Editing a minibinder against a UspA domain-containing protein

The target is a UspA domain-containing protein from Prochlorothrix hollandica.

Target sequence: MTTQPIASTQTETIPEPLLQPLTVRKILVALDQSPAAPKVFNQALSLATAYQSKLKILSCIANNSPTVAMAPGDFLGAEIYGVDTGTAVAIAEQQMHKSLEDLQLWLQQYAEVATRKGIPTEFDYFCGEPGPSICAAAQEWGSDMVVVGRRGRKGLSEILLGSVSNYVLHHAPCSVLTVQGQS

Starting binder: SSEEYRLQIERFDRRKEELLEQLKEAKENGASEEEILKILAAIVRVLKRKFKYIVNSQRQKMSSAQ

Co-folded model of the target and the binder:
């Protein structure tokens, strides 16, 4: 019969490590081109200012976005109005390139705001699935916090959590802040 | 590389032109709307793949704020 060591008295104190300040050094903020973007960005910028963090701005061109959501029927409809399919295809490609240029300028504008406030900032974009890509970027960059909008781009008020923010909350490798969108 | 990028863009554009020619021939041969939509779907896939390739090749071109 073995006897347990007598640990007869344990002082119930808060362990010293639990009293240390939270450190947030790398904040990744995910933006889409929706009306909520300024609010999501401003929340991330405020936190980066308070913690003297680095900021990374990430934007996703989702596979189902209007930029890449063209459908075969769009070209069939163009012929009804006398637009040859080759011409319609060229116009669609031009619109996709213009949308990419607009995204690049839009991201640069946010990065300039952060830079004027003294926050070391970088940005990136990709075409793909937003949730998984945000989580992968957070892992690759070593983020301490991910900031996302609570709802999707359309701001459906009856949906408490958009599919992207829900995915990120369940899969991100770090703390997640969801910013409630307000129209 | 720049040469690799240009060659890949040429491959996308060649496939697009081939599909546009197939579409023209299908219309001339009286193909059904279903057959036409299948060719258009293939065109859409090429355009989307080309766009994704372009986006991914240009990633990181936007420098971090200094």
């Amino acid at each position: 019969m073995t006897t347990q060591p007598i640990a007869s008295t344990q002082t119930e104190t808060i362990p010293e490590p639990l009293l240390q300040p939270l450190t947030v050094r790398k904040i990744l903020v995910a933006l889409d081109q929706s009306p909520a973007a300024p609010k999501v960005f401003n929340q991330a910028l405020s936190l980066a200012t308070a913690y003297q963090s680095k900021l990374k701005i990430l934007s996703c061109i989702a596979n189902n976005s209007p930029t890449v959501a063209m459908a075969p029927g769009d070209f069939l409809g163009a012929e009804i109005y006398g637009v040859d399919t080759g011409t319609a295809v060229a116009i669609a490609e031009q619109q996709m390139h213009k949308s990419l240029e607009d995204l690049q300028l839009w991201l640069q504008q946010y990065a300039e705001v952060a830079t004027r406030k003294g926050i070391p900032t970088e940005f990136d974009y990709f075409c793909g699935e937003p949730g998984p890509s945000i989580c992968a970027a957070a892992q690759e960059w070593g983020s301490d916090m991910v900031v996302v909008g609570r709802r999707g781009r359309k701001g459906l008020s009856e949906i408490l959590l958009g599919s992207v923010s829900n995915y990120v909350l369940h899969h991100a490798p770090c703390s997640v802040l969801t910013v409630q969108g307000q129209s | 590389s720049s040469e690799e990028y240009r060659l890949q863009i040429e491959r996308f554009d060649r496939r697009k032109e081939e599909l546009l020619e197939q579409l023209k021939e299908a219309k001339e041969n009286g193909a059904s709307e279903e057959e036409i939509l299948k060719i258009l779907a293939a065109i859409v896939r090429v355009l989307k793949r080309k766009f994704k390739y372009i986006v991914n090749s240009q990633r990181q071109k936007m420098s971090s704020a200094q």

All structures and binding effects described here are computational predictions, not experimental measurements.

Round 1 makes the binder edits Leu40→His + Lys48→Gln. Leu40 rests against target Pro72, Phe75 and Leu76, and Lys48 hydrogen-bonds to the backbone of target Met70. Predicted affinity increases, and both edits are kept. His40 retains those contacts and adds a hydrogen bond to the Pro72 backbone, while Gln48 bonds to the backbone of target Val68. Either bond may help anchor the binder.

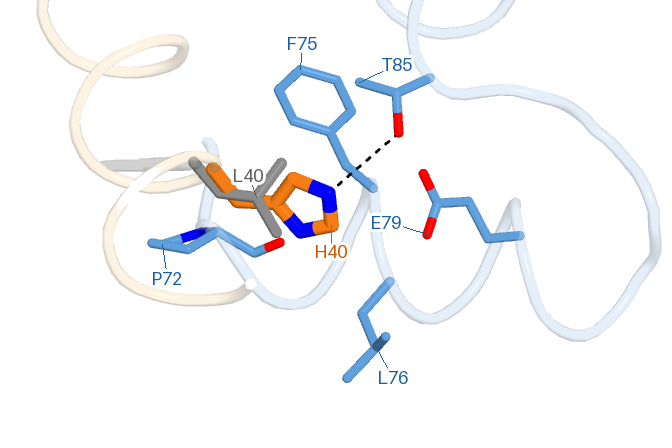
Leu40→His beside target Pro72, Phe75 and Leu76, with the old side chain gray, the new one orange and target residues blue. Throughout, dashed lines are the polar contacts of just the one model drawn; the text goes by what most predictions agree on, which may be fewer bonds.

Round 2 tests Ile43→Met + Phe51→Leu + Ile54→Val. Ile43 touches target Phe75, Phe51 sits among target Ile61, Thr67, Val68, Met96 and Leu100, and Ile54 grazes target His97 and Leu100. Predicted affinity decreases sharply, so the edits are dropped. Met43 adds target Val89 and Val54 only brushes Leu100, while Leu51 keeps just Met96, probably underfilling a largely hydrophobic pocket.

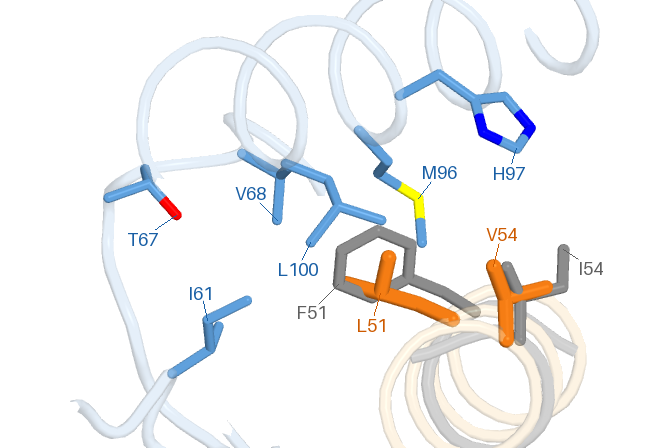
Phe51→Leu and Ile54→Val with target Ile61, Thr67, Val68, Met96, His97 and Leu100.

Round 3 combines Val44→Glu + Lys50→Arg + Gln66→Asn. Val44 contacts target Met70, Pro72 and Phe75, Lys50 forms a salt bridge with target Glu93, and Gln66 touches target Glu122. Predicted affinity holds steady, and the round 1 design stays. Arg50 preserves the bridge and Glu44 still reaches Met70 and Phe75, which may explain why weaker contact with Pro72 and the loss of Glu122 are tolerated.

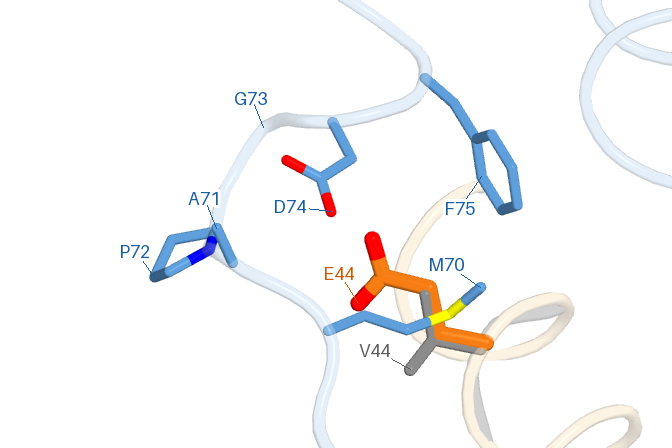
Val44→Glu near target Met70, Pro72 and Phe75.

Round 4 tries Leu37→Arg + His40→Leu + Lys52→Arg. Leu37 lies against target Pro72 and Leu76, His40 bonds to the Pro72 backbone, and Lys52 touches target Cys127. The set is discarded as predicted affinity decreases. Arg52 keeps its contact, but Arg37 loses Pro72 and Leu40 cannot form the hydrogen bond, suggesting a looser hold around that proline.

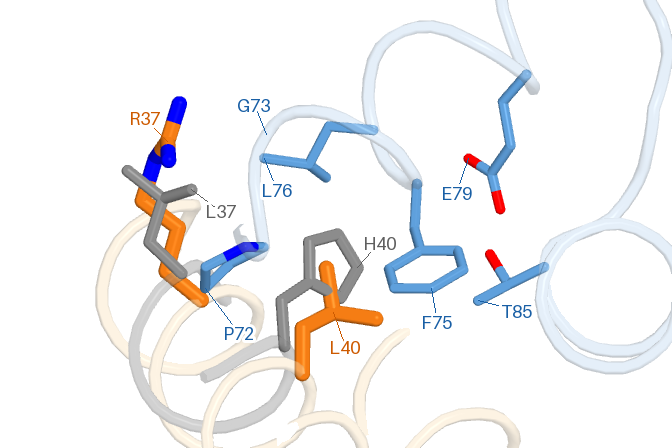
His40→Leu and Leu37→Arg around target Pro72, Phe75 and Leu76.

Round 5 pairs Leu23→Tyr + Phe51→Val. Leu23 meets target Thr85, and Phe51 occupies its pocket. A large decrease in predicted affinity rules out the pair. Tyr23 gains hydrogen bonds to target Glu79 and Thr85, but Val51 reaches only target Val68 and Met96. The smaller side chain probably leaves the pocket partly empty again.

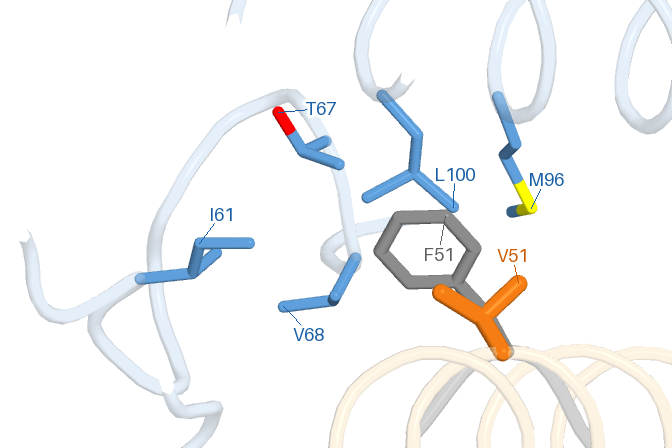
Phe51→Val among target Ile61, Thr67, Val68, Met96 and Leu100.

Round 6 introduces Leu20→Ile + Glu33→Asn + Lys52→Ala. Leu20 covers target Thr85 and Gly86, Glu33 skims target Leu76, and Lys52 adjoins target Cys127. Predicted affinity decreases, and none is retained. Ala52 still touches Cys127, Asn33 has no lasting contact, and Ile20 trades Gly86 for target Val89. Isoleucine's branching near the backbone may fit this helix surface less well.

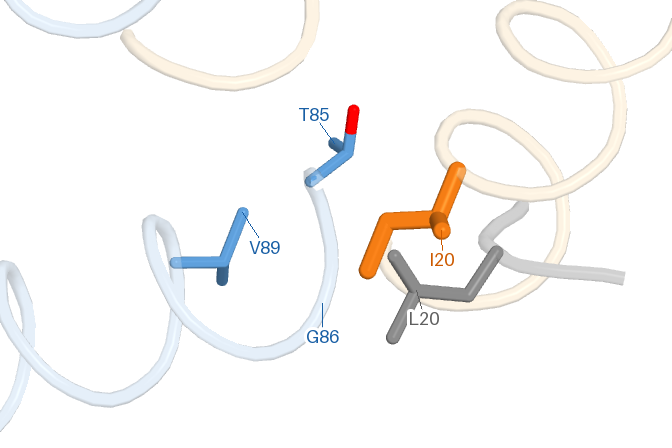
Leu20→Ile facing target Thr85, Gly86 and Val89.

Round 7 applies Leu37→Glu + Leu47→Glu. Leu37 contacts target Pro72 and Leu76, while Leu47 spans target Met70, Val89 and Glu93. With a decrease in predicted affinity, the round 1 design remains the best design so far. Glu37 only grazes Pro72, and Glu47 brings a negative charge close to Glu93. Lost hydrophobic contact and charge repulsion are both plausible causes.

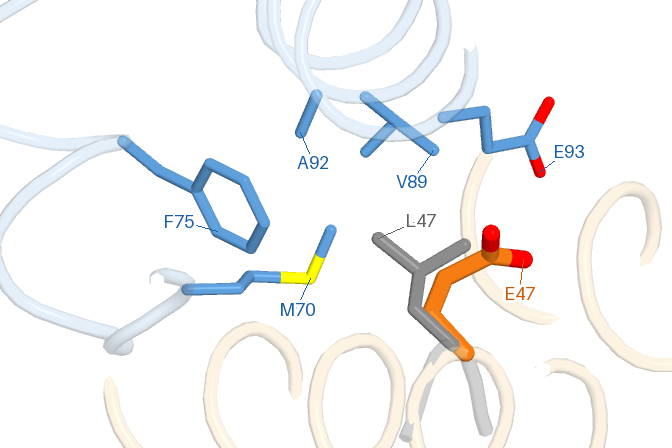
Leu47→Glu near target Met70, Val89 and Glu93.

Round 8 tests Leu23→Asp + Glu33→Arg + Gln58→Ser. Leu23 touches target Thr85, Glu33 brushes target Leu76, and Gln58 hydrogen-bonds to target Gln104. Predicted affinity increases, making this the best design so far. Arg33 lies more firmly against Leu76, Ser58 bonds to target Tyr125, and binder Lys27 regains a bond to Thr85 lost in round 1. Together these may outweigh placing Asp23 near the like charge of target Glu79.

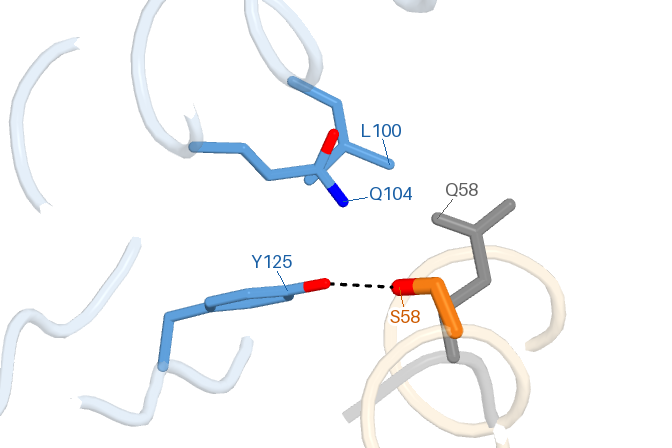
Gln58→Ser with target Leu100, Gln104 and Tyr125.

Round 9 makes His40→Tyr + Leu47→Lys. His40 now contacts target Pro72, Phe75, Leu76 and Thr85, and Leu47 meets target Met70, Val89 and Glu93. Predicted affinity decreases steeply, and the pair is set aside. Tyr40 keeps those neighbors and bonds to target Glu79. Lys47 loses Val89 and forms no salt bridge with Glu93, so its charge may be poorly compensated in a site suited to leucine.

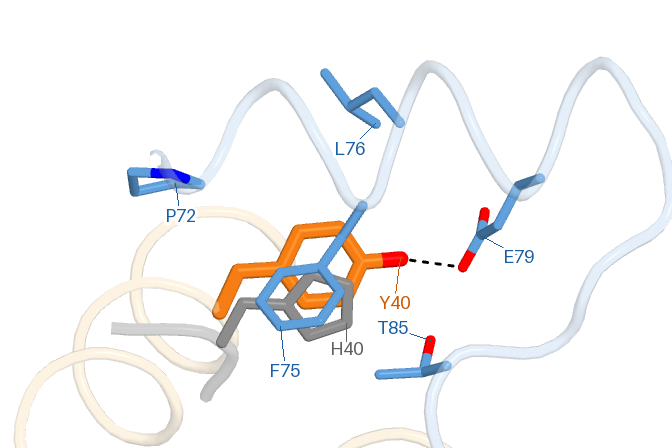
His40→Tyr beside target Pro72, Phe75, Leu76, Glu79 and Thr85.

Round 10 tries Asp23→Gln + Phe51→Tyr. Asp23 touches target Thr85 near Glu79, and Phe51 fills its pocket. The result is a large decrease in predicted affinity, and neither edit is adopted. Gln23 removes the charge conflict and bonds to Thr85, but Tyr51 loses target Ile61 and Leu100. Its added hydroxyl probably keeps the ring from seating fully.

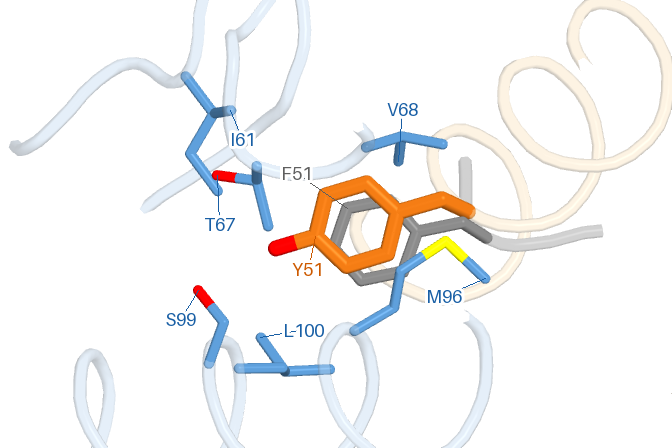
Phe51→Tyr among target Ile61, Thr67, Val68, Met96 and Leu100.

Round 11 combines Leu20→Ser + Val44→Tyr. Leu20 lies over target Thr85 and Gly86, and Val44 meets target Met70, Pro72 and Phe75. Predicted affinity decreases greatly, so the round 8 design stands. Ser20 makes no stable contact, while Tyr44 touches target Met70 and Ala71 but leaves Pro72 and Phe75. Too little bulk at one site and too much at the other could each contribute.

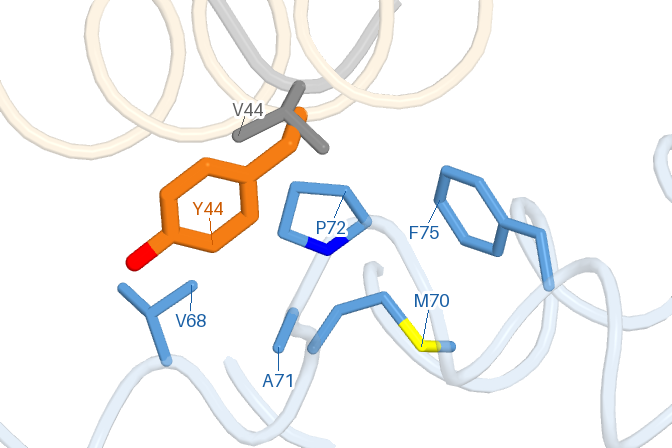
Val44→Tyr near target Met70, Ala71, Pro72 and Phe75.

Round 12 introduces Lys27→Gln + Arg59→Phe. Lys27 forms a salt bridge with target Glu79 and bonds to Thr85. Arg59 bridges to target Asp124, bonds to the Tyr125 backbone and touches Phe126. Predicted affinity is essentially unchanged, and the edits are not kept. Gln27 hydrogen-bonds to Glu79, while Phe59 has no persistent contact. The salt bridges may be worth little because water competes for their charges.

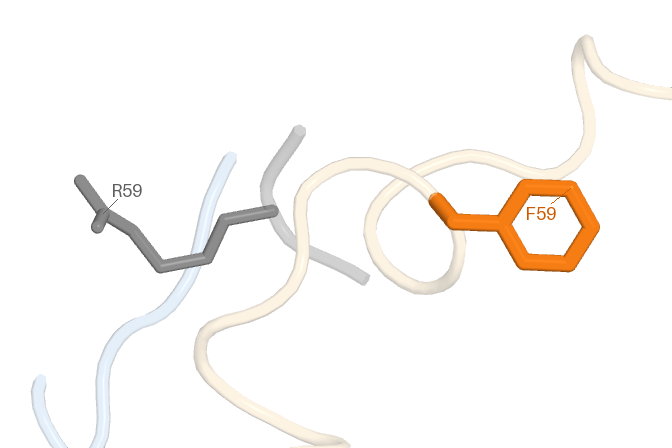
Arg59→Phe with the old binder laid onto the new pose and no target residue close enough to draw.

Round 13 tests Leu37→Met + Lys61→Ala + Met62→Leu. Leu37 contacts target Pro72 and Leu76, binder Lys61 has no stable partner, and Met62 rests on target Phe123 and Tyr125. Predicted affinity stays level, leaving the round 8 design in place. Met37 adds target Gly73, Ala61 remains off the interface and Leu62 keeps the same neighbors, consistent with conservative hydrophobic exchanges.

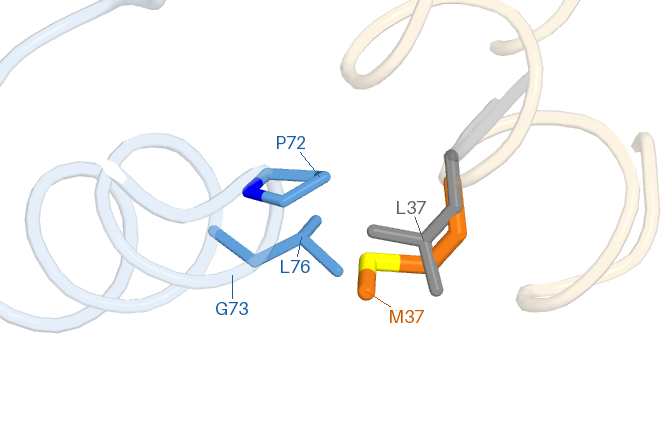
Leu37→Met with target Pro72, Gly73 and Leu76.

Round 14 applies His40→Tyr + Gln48→Asn + Arg59→Ala. His40 contacts target Pro72, Phe75, Leu76 and Thr85, Gln48 bonds to the backbone of target Val68, and Arg59 engages target Asp124 through Phe126. Predicted affinity shows no clear change, and the set is not adopted. Tyr40 exchanges Pro72 for a bond to target Glu79, Asn48 bonds to the backbone of target Met70, and Ala59 keeps only Tyr125. Tolerance of Tyr40 here points to Lys47 as the likelier cause of the round 9 decrease.

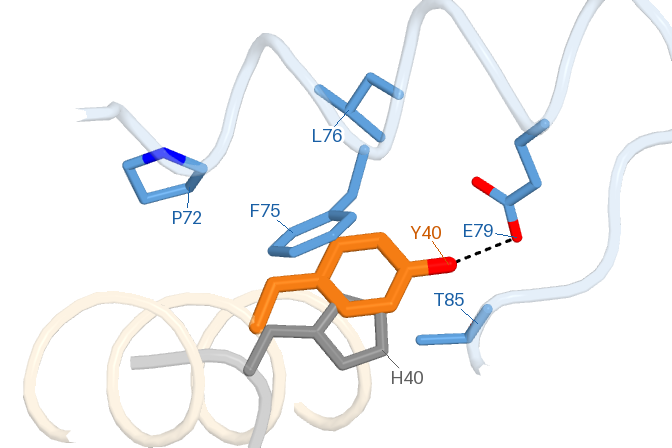
His40→Tyr with target Pro72, Phe75, Leu76, Glu79 and Thr85.

Round 15 makes Val44→Phe + Lys50→Arg + Val55→Gln. Val44 touches target Met70, Pro72 and Phe75, Lys50 pairs with target Glu93, and Val55 nestles among target Ile61, Leu100, Tyr125, Phe126 and Cys127. Predicted affinity decreases heavily, and the edits are rejected. Phe44 loses Phe75, Arg50 switches to target His97, and Gln55 retains only Leu100 and Tyr125. Since Arg50 is tolerated in round 3, the bulky ring and the polar glutamine are the likelier causes.

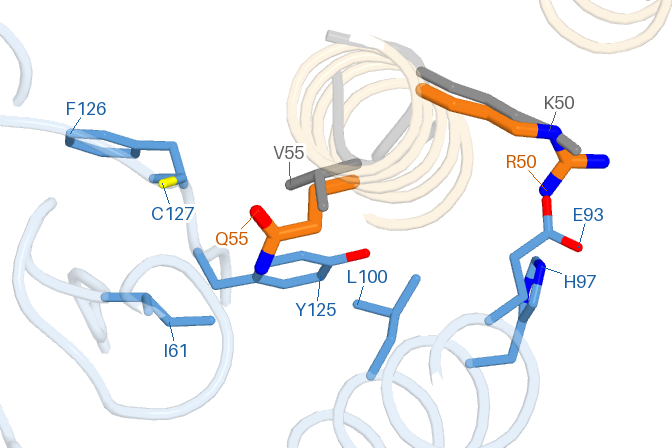
Val55→Gln and Lys50→Arg near target Ile61, Glu93, His97, Leu100 and Tyr125.

Round 16 tries Leu37→Met + Asn56→Leu + Met62→Leu. Leu37 meets target Pro72 and Leu76, Asn56 has no lasting contact, and Met62 touches target Phe123 and Tyr125. Predicted affinity increases, and the edits are kept. Met37 and Leu62 sit as in round 13, while binder Phe51 gains target Cys127 and binder Ile54 gains target His97. The two rounds differ only in having Leu56 and Lys61 instead of Asn56 and Ala61. Neither position contacts the target, so the cause is unclear, though leucine may stabilize the helix better than asparagine.

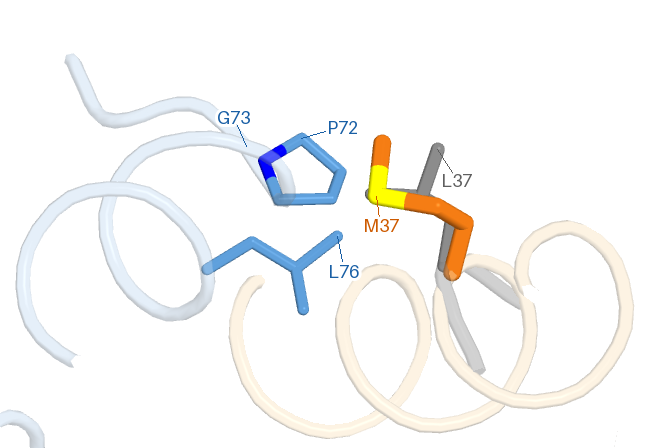
Leu37→Met beside target Pro72, Gly73 and Leu76.

The round 16 design is the best overall. It carries the edits from rounds 1, 8 and 16, with a confidently modelled interface and much higher predicted affinity than the start.

Final binder: SSEEYRLQIERFDRRKEELLEQDKEAKENGASREEIMKIHAAIVRVLQRKFKYIVLSSRQKLSSAQ

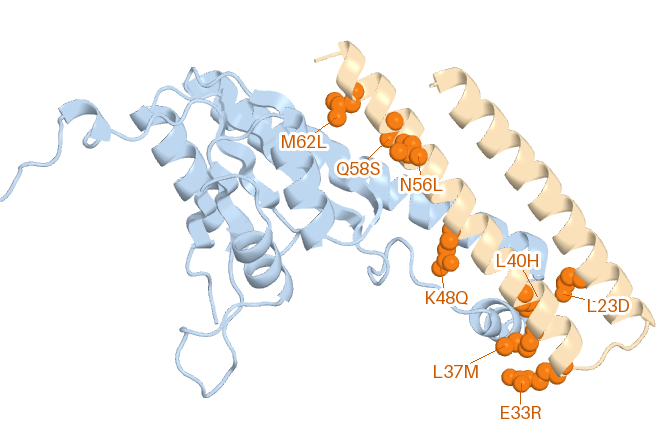
The final complex, with the target pale blue, the binder pale orange and side chains that differ from the start as orange spheres.

For this target, the predictions favor a well-fitted hydrophobic face on the binder's second helix, although edits made in groups leave individual effects uncertain. The clearest preference is binder Phe51, in the pocket formed by target Ile61, Thr67, Val68, Met96 and Leu100: every design with leucine, valine or tyrosine there shows a large predicted decrease. Around it, the predictions favor valine at binder position 55, leucine at 47 and 20, leucine or methionine at 37, and a non-aromatic residue at 44.

At the margins, the favored binder has His40 beside target Pro72 and Phe75, Gln48 at the Val68 backbone and Ser58 at Tyr125, while the salt bridges from binder positions 27 and 59 appear dispensable. The changes to avoid are charge at binder positions 37 and 47, a polar residue at 20 or 55, and any new hydrogen bond gained at the expense of the hydrophobic fit.